Shaping a minibinder against a DUF3037 protein

A histidine on a helix, with a tryptophan beside it, marked the binding site on the DUF3037 domain-containing protein from Solirubrobacterales. The starting design, a 65-residue minibinder, laid its three-stranded sheet against this helix and the neighbouring loops. All structures and outcomes here were computed, with nothing measured in a laboratory.

Target sequence: MPEVFQYAVLQVVPSIERGERLNVGVVVHARRLRFLEVAIRLDEARLRALAPDLDLDALREHLDGLARVAAGDPTAGAVAALERSERFHWLVAPSSTIVQAGPVHTGLCEDADAVVARLLRELVG

Starting binder sequence: MSEEFEKILKQISKKVDEIREELKNKPFASVYALVFISDSDDPSIAIKLIDEKGNEYFFVYKLNQ

Phe36, on the binder's first strand, rested against target Ser85, Glu86 and His89, while Phe58, on the third, met target Leu82, His89 and Trp90. Each step applied edits to the incumbent, the best design so far.

Under F36L and F58S, predicted affinity for the target went down. No reliable pose emerged. Both rings beside target His89 had been removed, which probably cost packing, though their shares could not be separated.

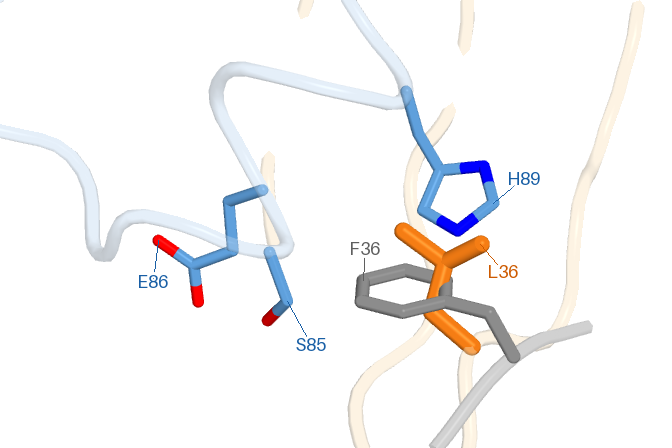
F36L, overlaid on the earlier pose near target Ser85, Glu86 and His89, with the old side chain gray, the new one orange and target residues blue. Each close-up shows one of several predicted models, with close polar atoms joined by dashes; the discussion ignores those that don't recur across predictions.

Step two combined F36T, D39Q and V60K, and was flagged for a predicted affinity loss. The binder found no settled position. Its Asp39 had hydrogen-bonded to the target backbone at Arg84 and Ser85, and its Val60 had touched target Glu86. Any of the three edits could have disturbed the fit.

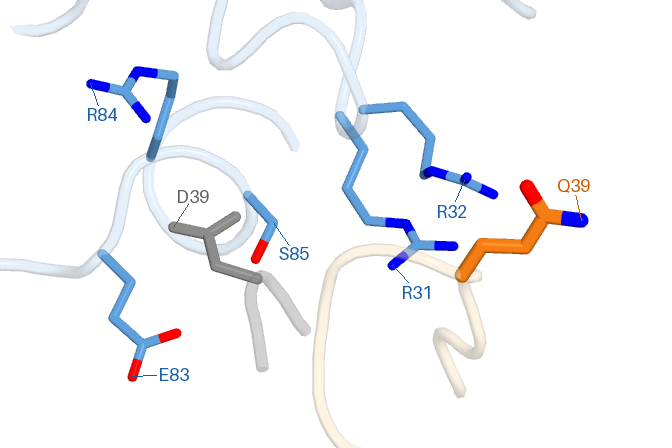
D39Q, overlaid on the earlier pose near target Glu83, Arg84 and Ser85.

D39H and F58M on the binder left modelled binding below the incumbent's. Placement was again uncertain. Histidine would reproduce an aspartate's compact hydrogen bonding poorly, and methionine offered no flat face to target Trp90.

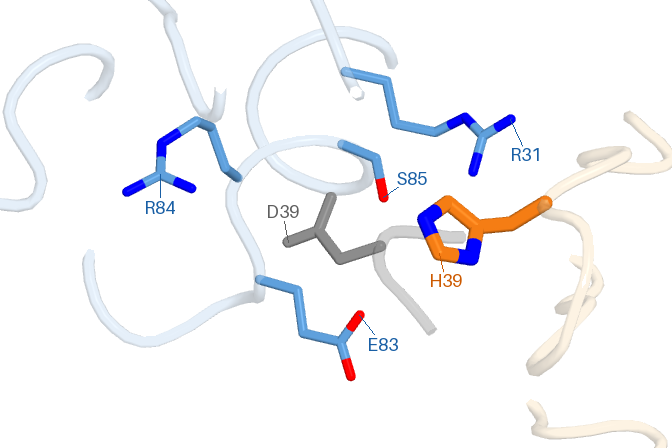
D39H, overlaid on the earlier pose near target Glu83, Arg84 and Ser85.

Under F36T and E56L, expected affinity fell. With no dependable pose, the causes could only be inferred: threonine was much smaller than the ring it replaced, and leucine could not make Glu56's hydrogen bonds to target Ser95 and Ser96.

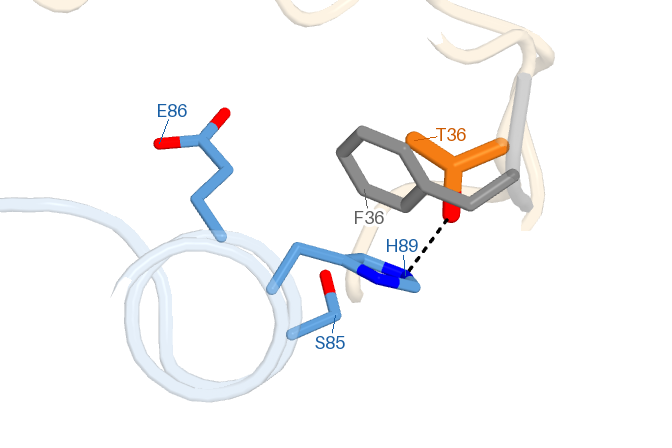
F36T beside target Ser85, Glu86 and His89.

Step five paired L34R with K48M and brought a predicted affinity gain. Arg34 only grazed target His89, where leucine had packed. Met48 traded lysine's hydrogen bond to the backbone of target Pro94 for contact with Ala93, and binder Ile50 settled against target Pro94 and Ser95. Closer packing on that loop may have helped, and both edits were carried forward.

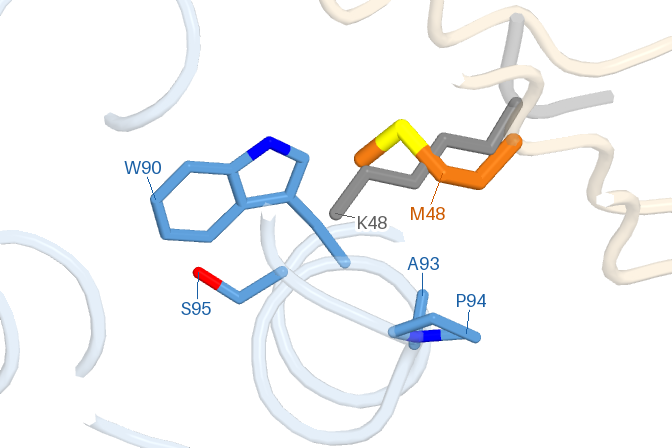
K48M beside target Trp90, Ala93, Pro94 and Ser95.

Y32L and D41K on the binder lowered computed binding. Leu32 kept tyrosine's contacts with target Ala93 and Pro94, but Lys41 lost aspartate's salt bridge to target Arg31, and binder Ser38 lost a backbone hydrogen bond to it. Charge repulsion was plausible, though the missing ring might also have mattered.

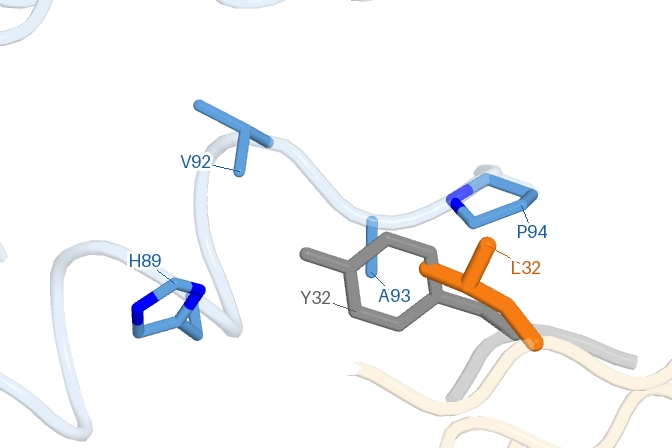
Y32L beside target His89, Val92, Ala93 and Pro94.

Under F58Y and K62R, predicted affinity held steady. Tyr58 preserved the ring's packing and added hydrogen bonds to the target backbone at Glu86 and Trp90. Arg62 formed salt bridges with target Glu83 and Glu86, where lysine had reached only Glu83. The extra polar contacts bought no evident advantage, and the incumbent stayed.

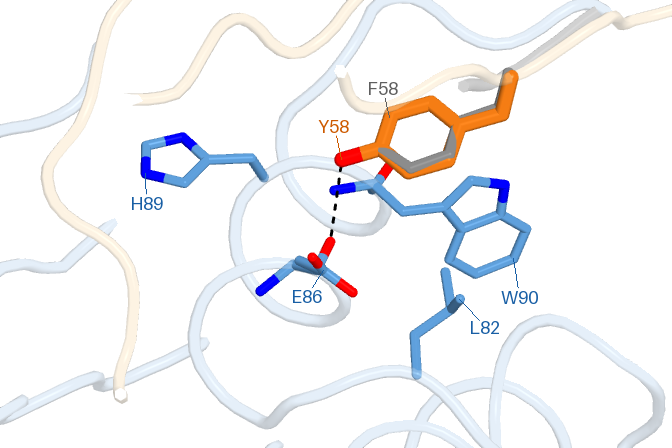
F58Y beside target Leu82, Glu86, His89 and Trp90.

Step eight tried D39H with F58I and was flagged for a large predicted affinity loss. No convincing pose remained. As in step three, the aspartate near target Ser85 and the ring near Trp90 went together, so neither could be blamed alone.

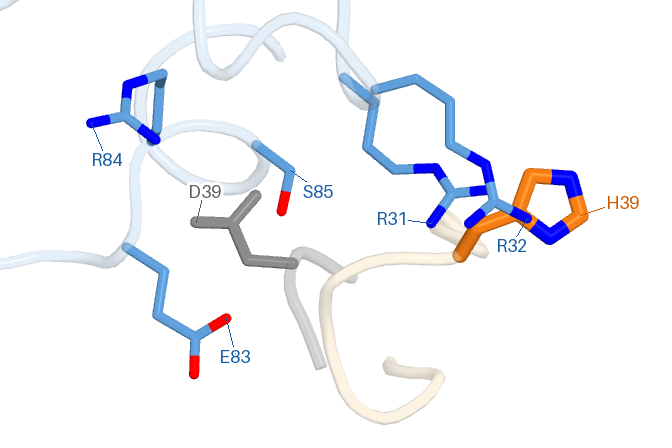
D39H, overlaid on the earlier pose near target Glu83, Arg84 and Ser85.

N25G and M48K on the binder raised modelled binding, giving a new incumbent. The restored Lys48 gave up target Ala93 and regained its hydrogen bond to Pro94. Binder Tyr32 now reached target His89 and Val92, while Ile50 lost its loop contacts. Position 25 had no lasting target contact, but glycine may have eased the binder's own loop. Methionine was evidently not required at 48.

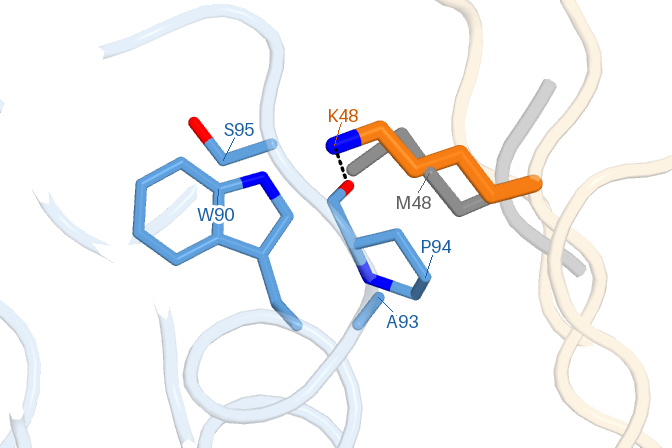
M48K beside target Trp90, Ala93, Pro94 and Ser95.

Under F36V and V60I, expected affinity dropped sharply. Val36 still touched target His89 but no longer Ser85 or Glu86. Ile60 added target Leu82 to its Glu86 contact, while binder Tyr32 left His89 and Val92. The smaller residue at 36 probably covered too little of the helix.

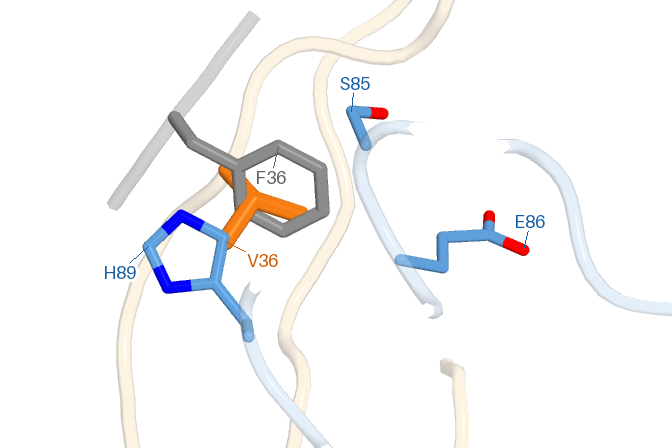
F36V beside target Ser85, Glu86 and His89.

Step eleven joined E56K to F58M, with a large predicted loss of affinity. The binder could not be placed with confidence. Lysine could not accept hydrogen bonds from target Ser96 as glutamate could, and the ring against Trp90 was gone too.

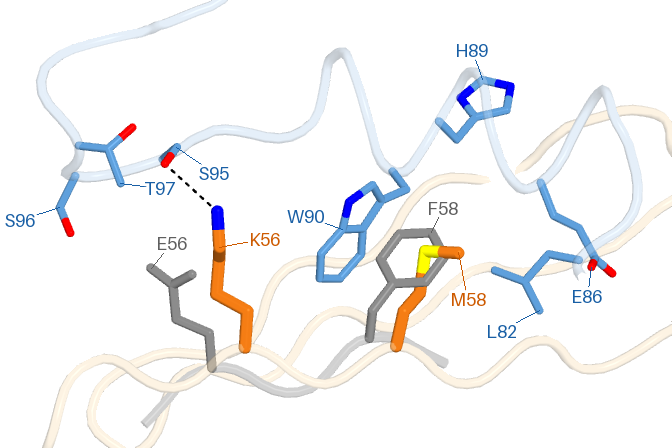
F58M and E56K near target Leu82, His89, Trp90, Ser95 and Ser96.

S30L and I37L on the binder improved computed binding, and both were kept. Leu37 lay against target Arg31 as isoleucine had, and position 30 stayed off the interface. Binder Val31 gained contact with target Pro94, while Lys62 lost a salt bridge to Glu86. These small shifts did not clearly explain the gain.

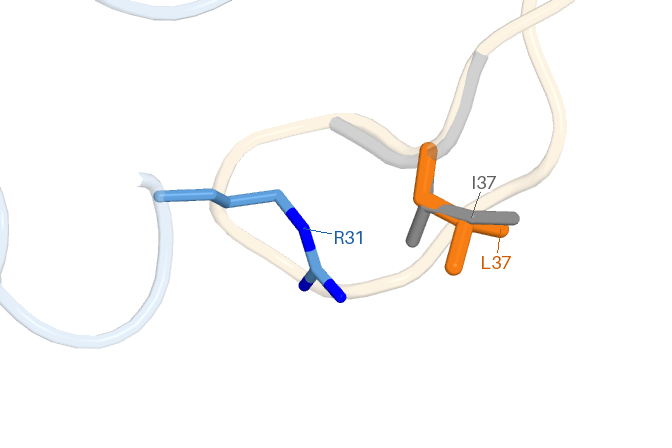
I37L beside target Arg31.

Under K10R and V16I, predicted affinity was essentially unchanged. Both were conservative edits in the binder's helix, without sustained target contact before or after, and neither was retained.

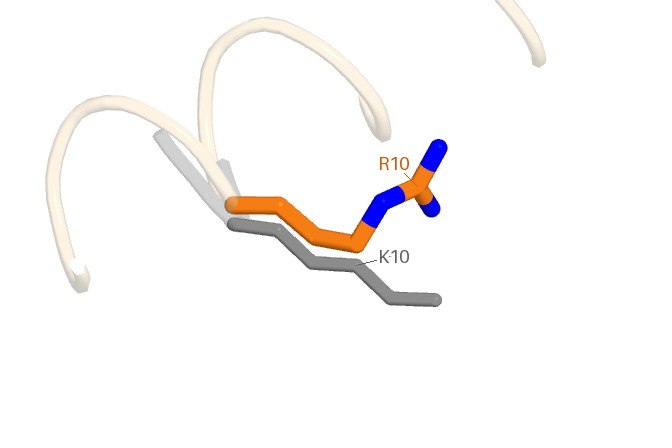
K10R, with no target residue close enough to be drawn.

Step fourteen combined V31E, F58H and V60E, and was flagged for a steep predicted affinity loss. No trustworthy pose resulted. Three hydrophobic binder residues had turned polar, including valines that had touched target Pro94 and Glu86. Glu60 may also have been repelled by Glu86.

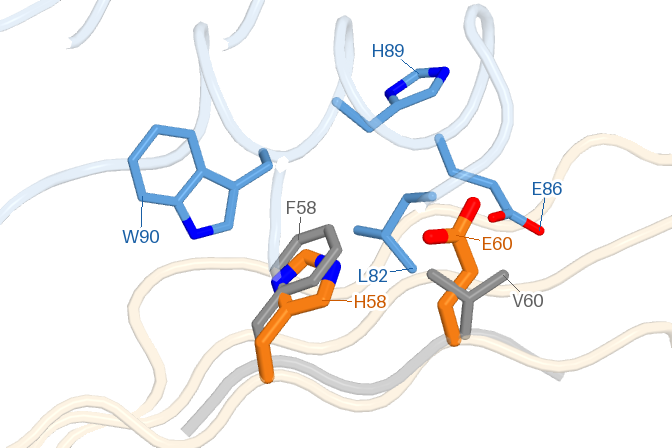
F58H and V60E, overlaid on the earlier pose near target Leu82, Glu86, His89 and Trp90.

I45V and K62H on the binder left modelled binding level with the incumbent, which stayed. Position 45 remained off the interface. His62 exchanged lysine's salt bridge with target Glu83 for a hydrogen bond to Glu86, suggesting that the salt bridge was dispensable.

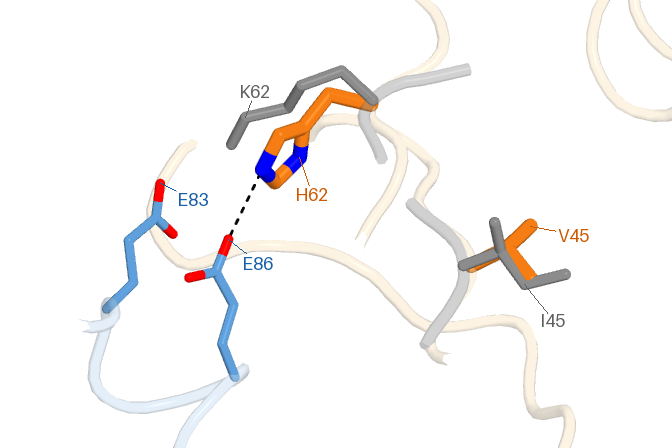
K62H and I45V, with target Glu83 and Glu86.

Under F36I and E56L, expected affinity fell a long way. Ile36 held target Glu86 and His89 but lost Ser85, and Leu56 abandoned the hydrogen bonds to Ser96. Keeping position 36 hydrophobic had not been enough, at least alongside that loss.

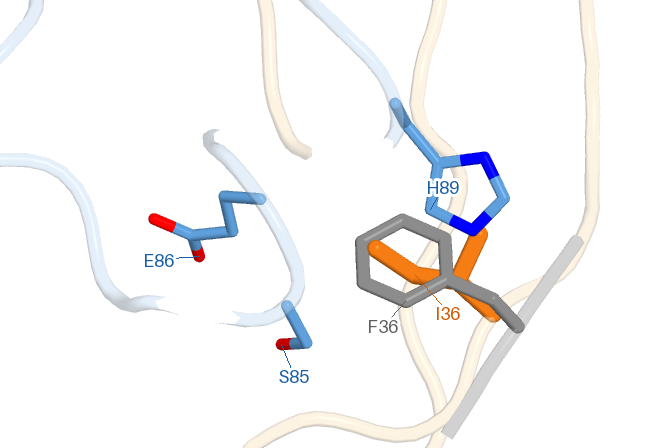
F36I beside target Ser85, Glu86 and His89.

Step seventeen made F28L, D41G and D42G, and gave a predicted affinity gain, so all three were kept. Positions 28 and 42 made no regular target contact. Gly41 surrendered the salt bridge to target Arg31, while binder Lys62 regained one to Glu86. Flexibility or reduced negative charge may have helped, but the contacts did not settle it. Losing the Arg31 bridge alone now seemed an unlikely explanation for step six.

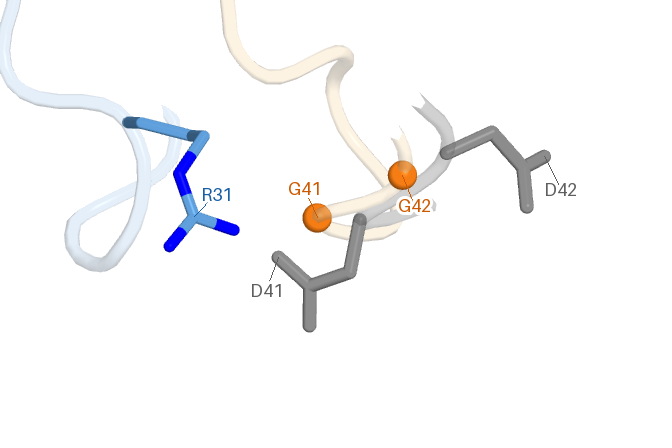
D41G and D42G near target Arg31.

A46N and V60P on the binder reduced computed binding greatly. Asn46 hydrogen-bonded to the backbone of target Glu86, where alanine had merely brushed His89, and Pro60 added contact with Leu82. However, binder Tyr32 lost target His89 and binder Val31 lost Pro94. Proline, lacking a backbone amide hydrogen, may have distorted the strand.

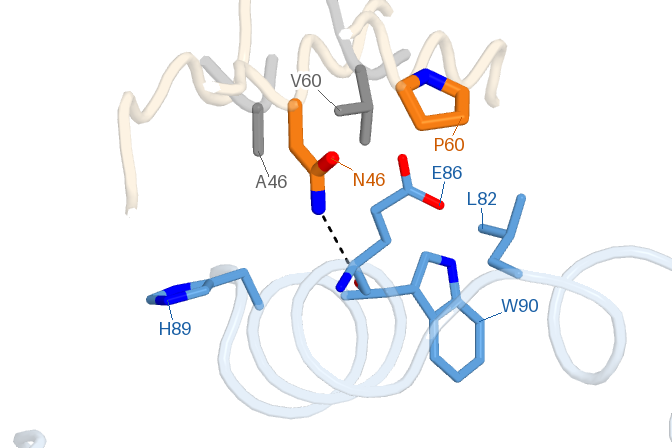
V60P and A46N near target Leu82, Glu86, His89 and Trp90.

Under F36L, L37Q and F58L, predicted affinity plunged. The pose became indeterminate. Leucines apparently could not stand in for both rings around target His89, although glutamine also changed the residue that had packed against target Arg31.

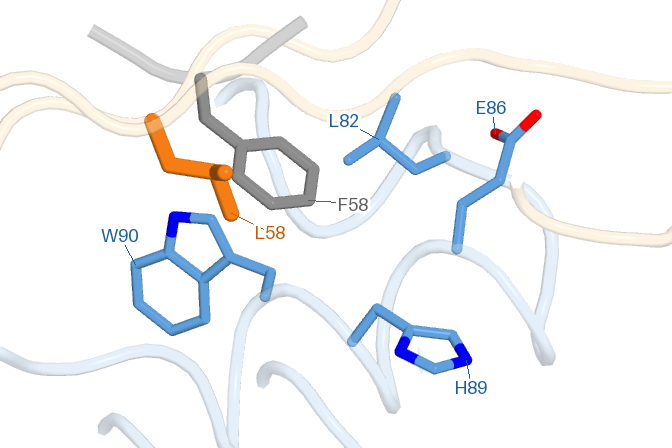
F58L, overlaid on the earlier pose near target Leu82, Glu86, His89 and Trp90.

The best design was the incumbent from step seventeen, with a confidently modelled interface and predicted binding far above the start. It carried N25G, F28L, S30L, L34R, I37L, D41G and D42G, with position 48 back at lysine.

Final binder sequence: MSEEFEKILKQISKKVDEIREELKGKPLALVYARVFLSDSGGPSIAIKLIDEKGNEYFFVYKLNQ

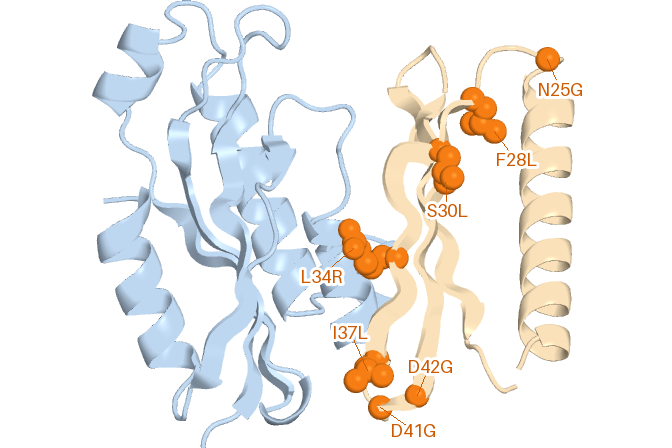
The whole final complex, with the target pale blue, the binder pale orange and side chains that differ from the start as orange spheres.

The predictions favored aromatic rings around target His89: phenylalanine at binder position 36, covering Ser85 and Glu86, and phenylalanine or tyrosine at 58, reaching Leu82 and Trp90. Binder Tyr32 linked His89 to the Ala93 and Pro94 loop. They also favored keeping Asp39 for hydrogen bonds to target Arg84 and Ser85, despite nearby Glu83, and Glu56 for those to Ser96. Valine suited binder positions 31 and 60, leucine at 37 lay against target Arg31, and lysine at 48 reached the Pro94 backbone.

Binder position 62 accepted lysine, arginine or histidine, and 41 did not need its salt bridge. The predictions argued against smaller or aliphatic replacements for the rings, loss of the acids at 39 and 56, and charge or proline at 60. Since edits always came in groups, these were recurring or suggestive patterns, with no single residue's contribution isolated.